# Shaping a minibinder against a bacterial DUF2958 protein

A tyrosine on one strand of the target, a bacterial DUF2958 domain-containing protein, offered its broad aromatic ring to both a loop and a helix of a 74-residue minibinder. The site around it mixed tryptophans and other hydrophobic side chains with negatively charged glutamates. All structures and binding effects described here were predicted by computation, and none was measured in an experiment.

Target sequence: MELIPTNIEQRLPPLYATEHVKLGDKIVHVKLFTPWTNWTWFVIEYNPETRICWGLVEGHETEWGYFSLDEIEAVEGRGGLRIERDIHFSVSSVRRLVEQGEIRGLV

Starting binder sequence: MNELERLRERFKRLKRKRPSELTAEELEEAKRLYERAKAAYEESDGEDLGVGMFLFMVRSFLRAALEEAKKKEQ

This is the structural model for those sequences.
């Protein structure tokens, strides 16, 4: 599946563009997840030339970070499982995601 | 504290800065951190998802920092 479709790519801010936006007011446009673990990526910023994302990564802990879409796409789990885009995810602020229990370990 | 935990703590400190804000010394530290993270991932034979994801985050940060440094060399 396409992890960042073109229509979403066009709406994603470039890297550093939300730097002055309060943490809770930053907008998550894409949720990616492993179907075989509880790892989750919340994409806030994206550079289509380098395919580097910035956002929130949930694994052993929740942390801000840069991650490569190329590397995410290459991950393979047991049984050939792949990282997927949550097609039911609605564009949401970080604050709303924390309130809904989607983001752990913040605020 | 084991080696991986030390690497994670060093990375947390480095990534408090934007990639464009790294000093030359910090960029070299990021390169060393990447090499050590890569070695840790290879030691796990690529089977530890957490180490793999750490490696990917360090590599992505380094690539962003190198791209920003390249832009400044005009």

That tyrosine was target Y66, and binder P19, S60 and F61 rested against it. The binder's third helix supplied most of the packing, while K12 and K15 on its first helix formed salt bridges with target E61 and E63. Each design was made from, and compared with, the baseline, meaning the best design up to that point.

## Design 1: A64R

Binder A64, on helix 3, only grazed target Y16 and I52 before it was changed to arginine. The design ranked far worse and was set aside. It could not be placed on the target with confidence, so the idea that a long, charged side chain did not fit here remained a guess.

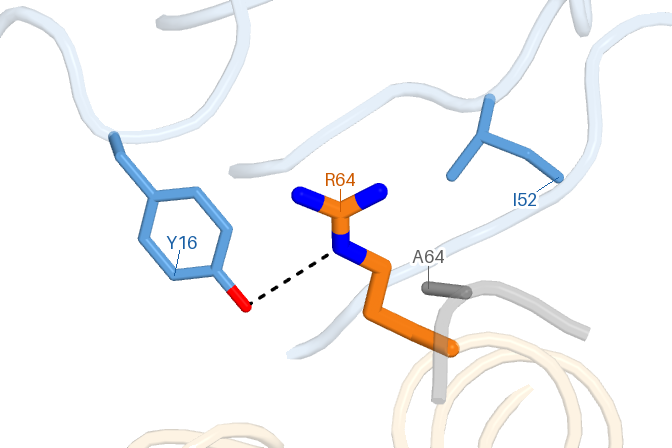
The A64R change, with the old side chain in gray, the new one in orange, and target Y16 and I52 in blue. The close-ups each come from a single predicted structure, whose polar contacts are dashed; only those that persist from model to model count as bonds in the text.

## Design 2: F61L

Leucine replaced binder F61, a helix 3 residue lying against target Y66. The result was a much poorer predicted binder. L61 still touched Y66, and binder R8 gained a salt bridge with target E63, but the smaller aliphatic side chain probably could not reproduce the fit between two aromatic rings.

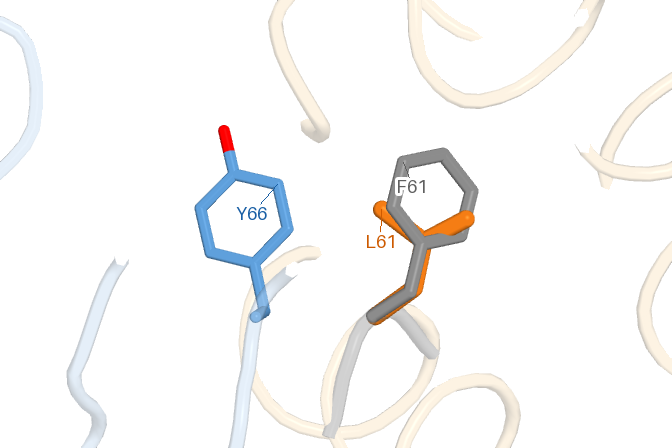
The F61L change beside target Y66.

## Design 3: M57E

Binder M57, which reached from helix 3 to target V57 and E63, became glutamate. This change was predicted to weaken binding greatly, and no reliable bound arrangement emerged. It plausibly removed hydrophobic packing while setting a negative charge beside that of target E63.

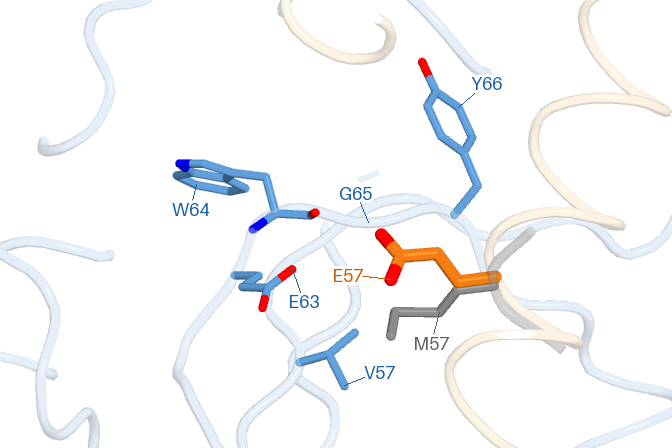
The M57E change with target V57, E63, W64, G65 and Y66.

## Design 4: L49F

On helix 3, binder L49 contacted target loop residues T37 and W39. With phenylalanine in its place, the design ranked far better and became the baseline. F49 kept both partners and also reached target T34, W36 and V75, while binder R8 settled against target H60. The larger ring appeared to cover a tryptophan-rich surface that leucine had only partly used.

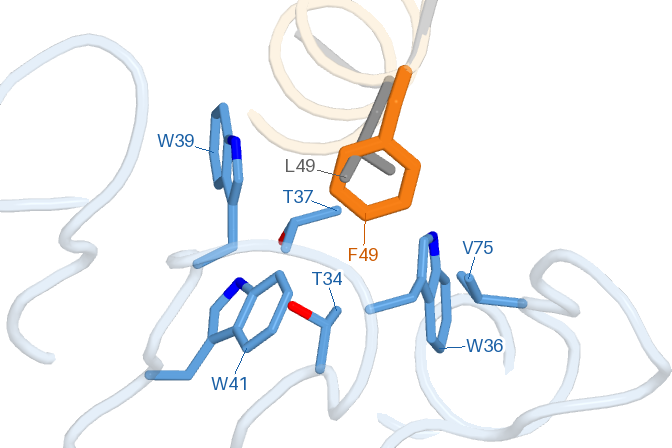
The L49F change among target T34, W36, T37, W39, W41 and V75.

## Design 5: A64K

Lysine took the place of binder A64, which lightly touched target Y16 and I52. The design was expected to be a weaker binder than the baseline. K64 did pack against target L15 and Y16, but that contact may not have repaid the cost of confining a long, charged side chain.

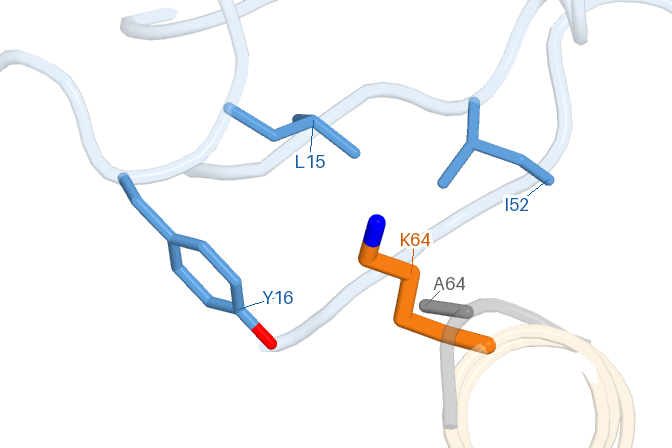
The A64K change near target L15, Y16 and I52.

## Design 6: E68K

This change reversed the charge of binder E68, a helix 3 residue that just brushed target Y16. The design ranked worse. K68 found no lasting partner on the target, although the loss of so faint a contact did little to explain the result.

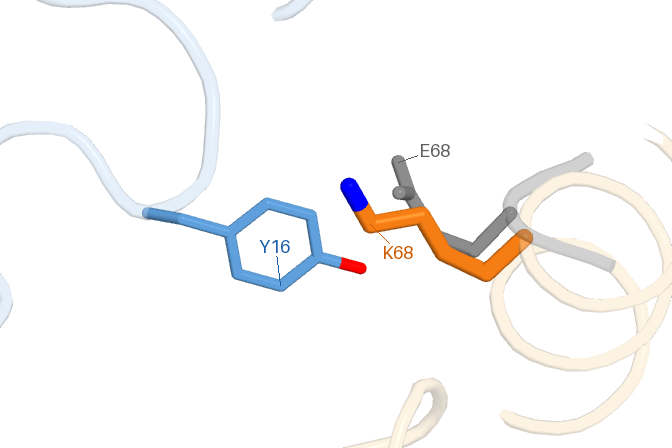
The E68K change beside target Y16.

## Design 7: A64P

Binder A64, at the fringe of target Y16 and I52, was changed to proline, giving a poorer predicted binder. P64 held no stable contact, and packing was lost between binder R8 and target H60 and between binder R18 and target E19. Proline lacks the backbone hydrogen bond donor that a helix uses, so it may have distorted helix 3.

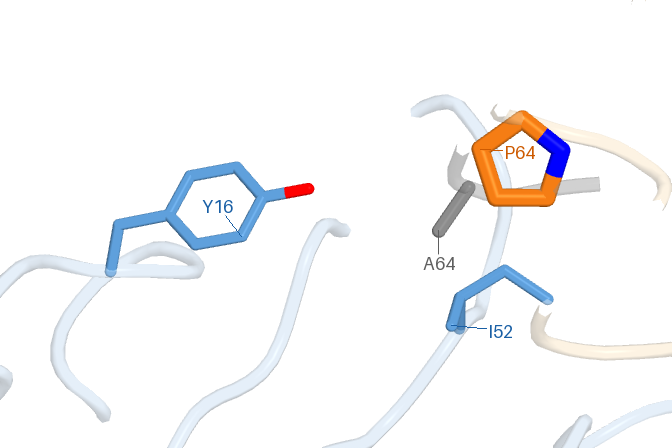
The A64P change near target Y16 and I52.

## Design 8: M57N

Asparagine was substituted for binder M57, which lay against target V57 and E63. The design was expected to be a much weaker binder. N57 formed a hydrogen bond to the backbone of target Y66, while binder R8 left target H60. The new polar bond evidently did not compensate for methionine's longer, nonpolar surface.

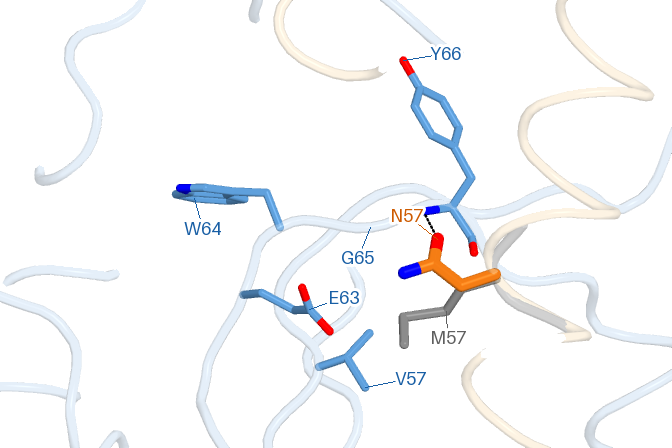
The M57N change with target V57, E63, W64, G65 and Y66.

## Design 9: F61L

Binder F61, packed against target Y66, was changed to leucine in the baseline that now carried F49. The design ranked worse. L61 stayed on Y66, but binder R8 lost its contact with target H60. A setback in both backgrounds supported the inference that Y66 was better matched by an aromatic partner.

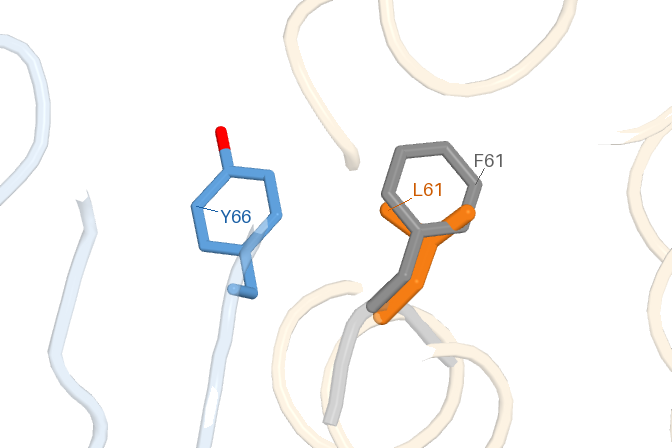
The F61L change next to target Y66.

## Design 10: K15M

Methionine replaced binder K15, which made a salt bridge with target E63 and a hydrogen bond to the backbone of target W64. Binding was predicted to weaken sharply, and the binder's placement became uncertain. Methionine approaches lysine in length but has no charged amino group, which suggested that this group helped anchor helix 1.

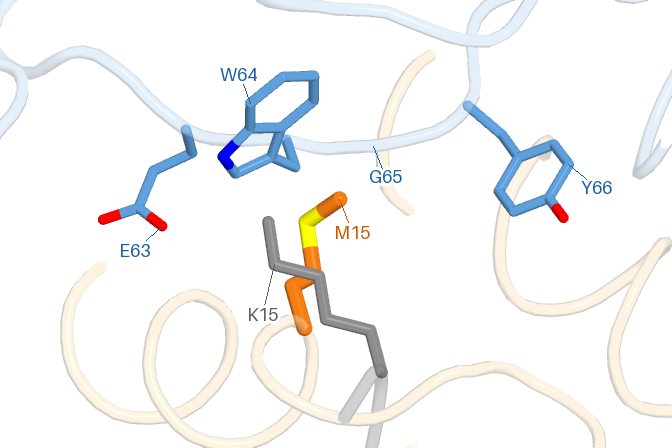
The K15M change with target E63, W64, G65 and Y66.

## Design 11: F56M

Binder F56, on helix 3, leaned on target E71 and was changed to methionine. This gave a better predicted binder, and the change was carried forward. M56 retained E71 and added target W41, F67 and I72. Its flexible chain probably reached hydrophobic surface that the rigid ring could not.

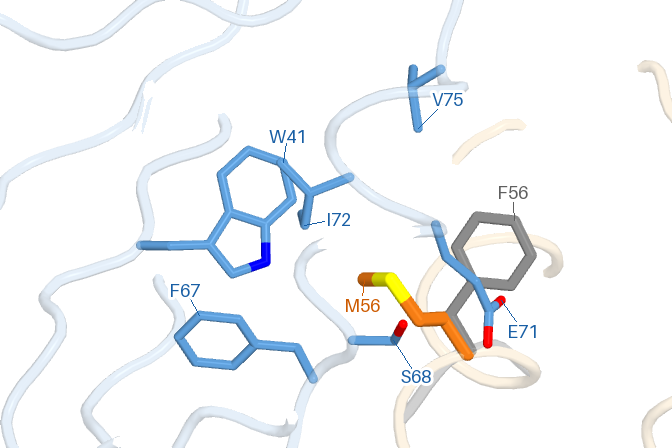
The F56M change among target W41, F67, S68, E71, I72 and V75.

## Design 12: G50E and G52R

Two glycines in binder helix 3 were changed together. G50, which skimmed target W39, became glutamate, and G52, which had no regular partner, became arginine. The pair was predicted to strengthen binding, and both entered the baseline.

E50 packed against target W39 and hydrogen-bonded to target H60. R52 met target V75, while binder F49 gave up target W36 and V75. Replacing flexible glycines may also have steadied the helix, but the gain could not be assigned to either change alone.

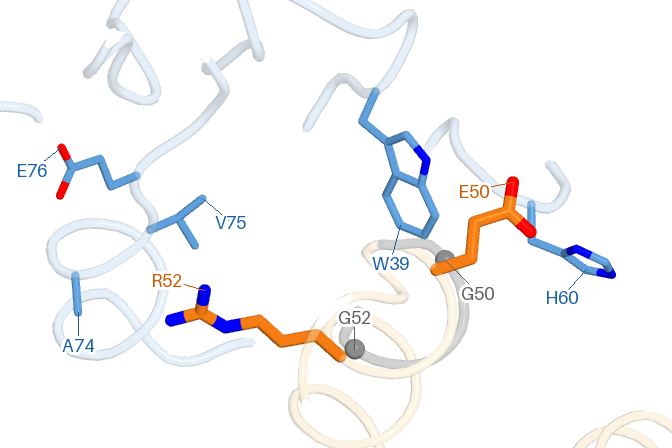
The G50E and G52R changes with target W39, H60, A74, V75 and E76.

## Design 13: R52Q

Binder R52, now resting on target V75, became glutamine. The design ranked about the same, and the baseline kept arginine. Q52 made only glancing contact with V75, while binder F49 regained target W36. A positive charge at position 52 therefore seemed dispensable.

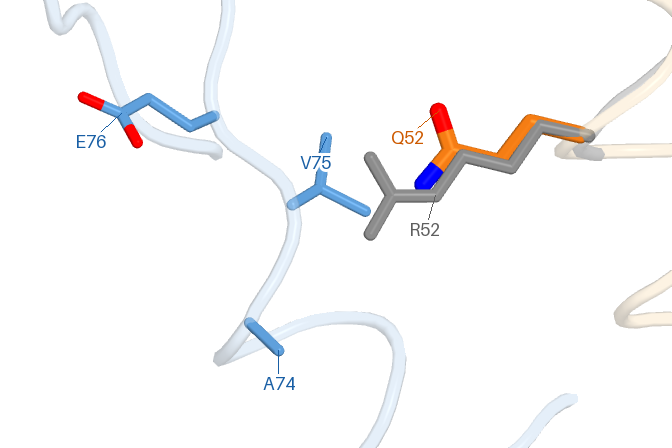
The R52Q change near target A74, V75 and E76.

## Design 14: M57K and R59M

Binder M57, in contact with target E63, became lysine, while binder R59, which lay along target E71 and formed a salt bridge with it, became methionine. Together they made a far poorer predicted binder.

K57 touched target W39 and formed a salt bridge with E63, whereas M59 kept only the packing against E71. Binder R8 gained a hydrogen bond to target H60 as binder E50 lost its own, and binder F49 regained target W36. Partly burying a charge at 57, removing the salt bridge at 59, or both could have been responsible.

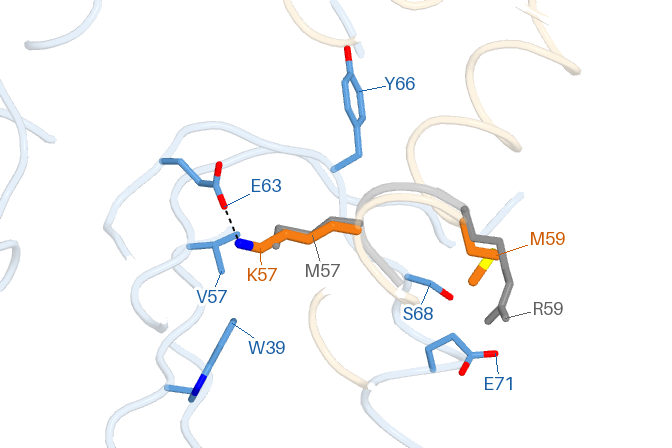
The M57K and R59M changes with target W39, V57, E63, Y66, S68 and E71.

## Design 15: R8P and E68I

Proline replaced binder R8, which touched target H60, and isoleucine replaced binder E68, by now packed against target Y16. The design ranked far worse. P8 had no persistent contact, I68 stayed on Y16, and binder A64 picked up target Y66. Disruption of helix 1 by proline was a plausible cause, though it could not be separated from the loss of glutamate.

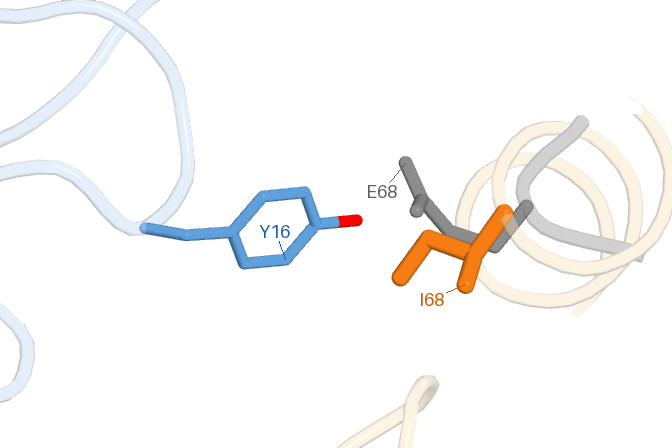
The E68I change beside target Y16.

## Design 16: M57N

In the current baseline, binder M57 lay against target E63. Changing it to asparagine was again predicted to weaken binding greatly. N57 made the same hydrogen bond to the backbone of target Y66, and binder E68 lost its packing with target Y16. The repeat pointed to a preference for a nonpolar side chain at 57.

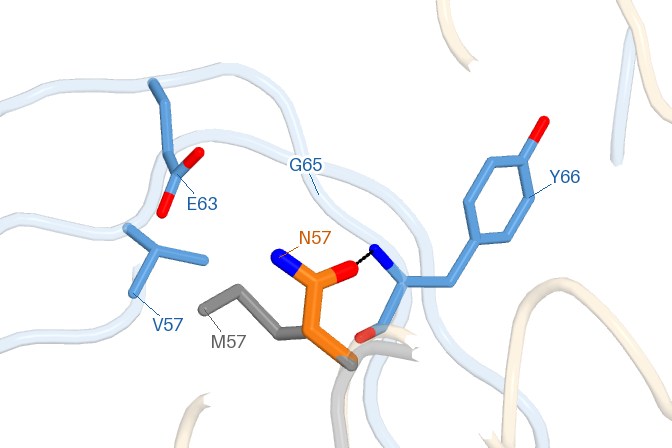
The M57N change with target V57, E63, G65 and Y66.

## Design 17: E68F

Binder E68, lying against target Y16, was changed to phenylalanine. The result was expected to be a weaker binder. F68 scarcely met the tyrosine, which suggested that the geometry here did not let the two rings pack together.

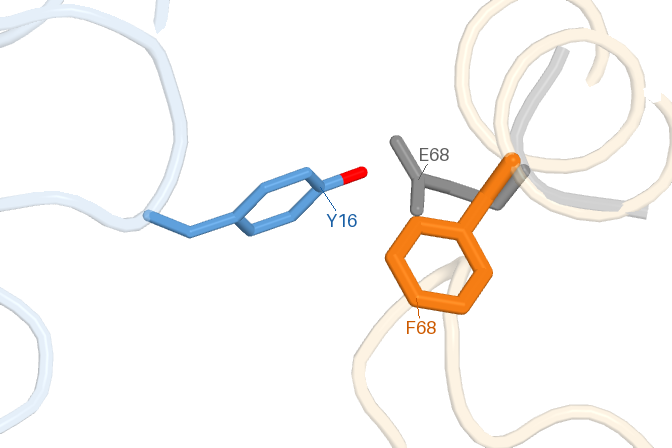
The E68F change beside target Y16.

## Design 18: R59I

Isoleucine replaced binder R59, the helix 3 residue that packed and paired its charge with target E71. This design ranked far worse. I59 made no sustained contact with the target. Binder E50 lost its hydrogen bond to target H60 and binder R52 left target V75, although binder F49 regained target W36. Arginine's reach and charge probably both helped hold this helix in position.

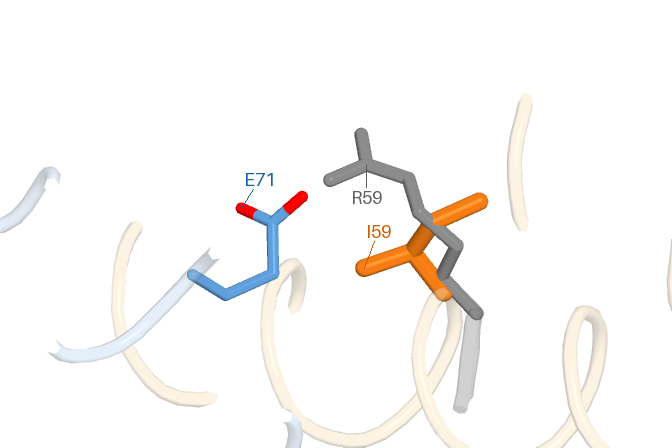
The R59I change beside target E71.

## Design 19: E67Y

Binder E67, on helix 3, sat close to the like charge of target E49 and was changed to tyrosine. Predicted binding was essentially unchanged, so the baseline stood. Y67 hydrogen-bonded to E49 and packed against it and target T50. Binder R18 and E68 gained interactions with target Y16, as did binder F49 with target W36. The contacts did not explain why these additions brought no benefit.

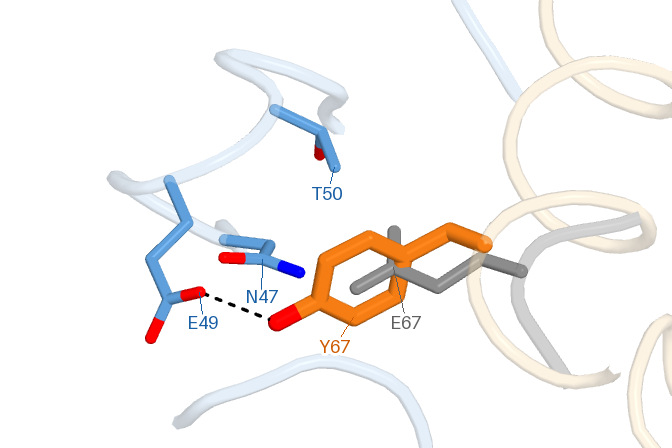
The E67Y change with target N47, E49 and T50.

## The final design

Design 12 was the best overall. It carried L49F, G50E, G52R and F56M, all on helix 3, and ranked far better than the starting binder, with a confidently predicted interface.

Final binder sequence: MNELERLRERFKRLKRKRPSELTAEELEEAKRLYERAKAAYEESDGEDFEVRMFLMMVRSFLRAALEEAKKKEQ

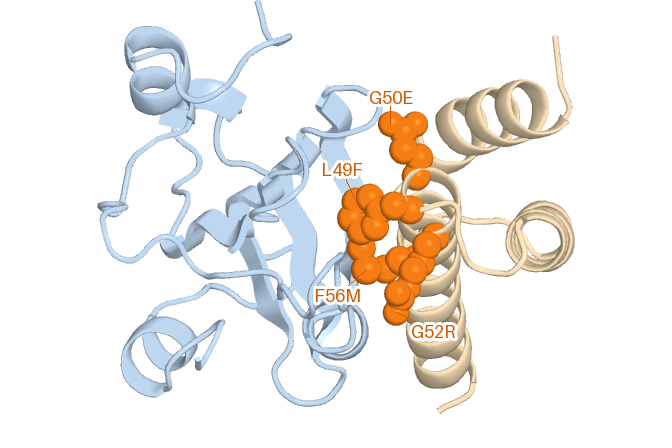
The whole final complex, with the target in pale blue, the binder in pale orange, and side chains that differ from the start as orange spheres.

## What this target wants from a binder

The predictions favored a hydrophobic face on binder helix 3, with shape mattering at each position. Phenylalanine suited position 49, against target T34, T37 and W39, and position 61, against target Y66. Flexible methionine suited 56, beside target F67 and I72, and 57, beside target E63. Binder P19, M53 and S60 also packed against the target's aromatic residues but were never varied.

Around this face, the predictions favored long, positive side chains opposite glutamates, notably binder K15 with target E63 and binder R59 with target E71. Glutamate at binder position 50 together with arginine at 52 was preferred to two glycines, and glutamine served about as well at 52.

The predictions disfavored polar or charged residues at binder position 57, leucine at 61, nonpolar replacements at 15 or 59, and proline within the contacting helices. Small alanine at 64 and glutamate at 68 outranked every alternative tried. Added contacts alone were an unreliable guide, since several designs gained hydrogen bonds or salt bridges with no gain in predicted binding.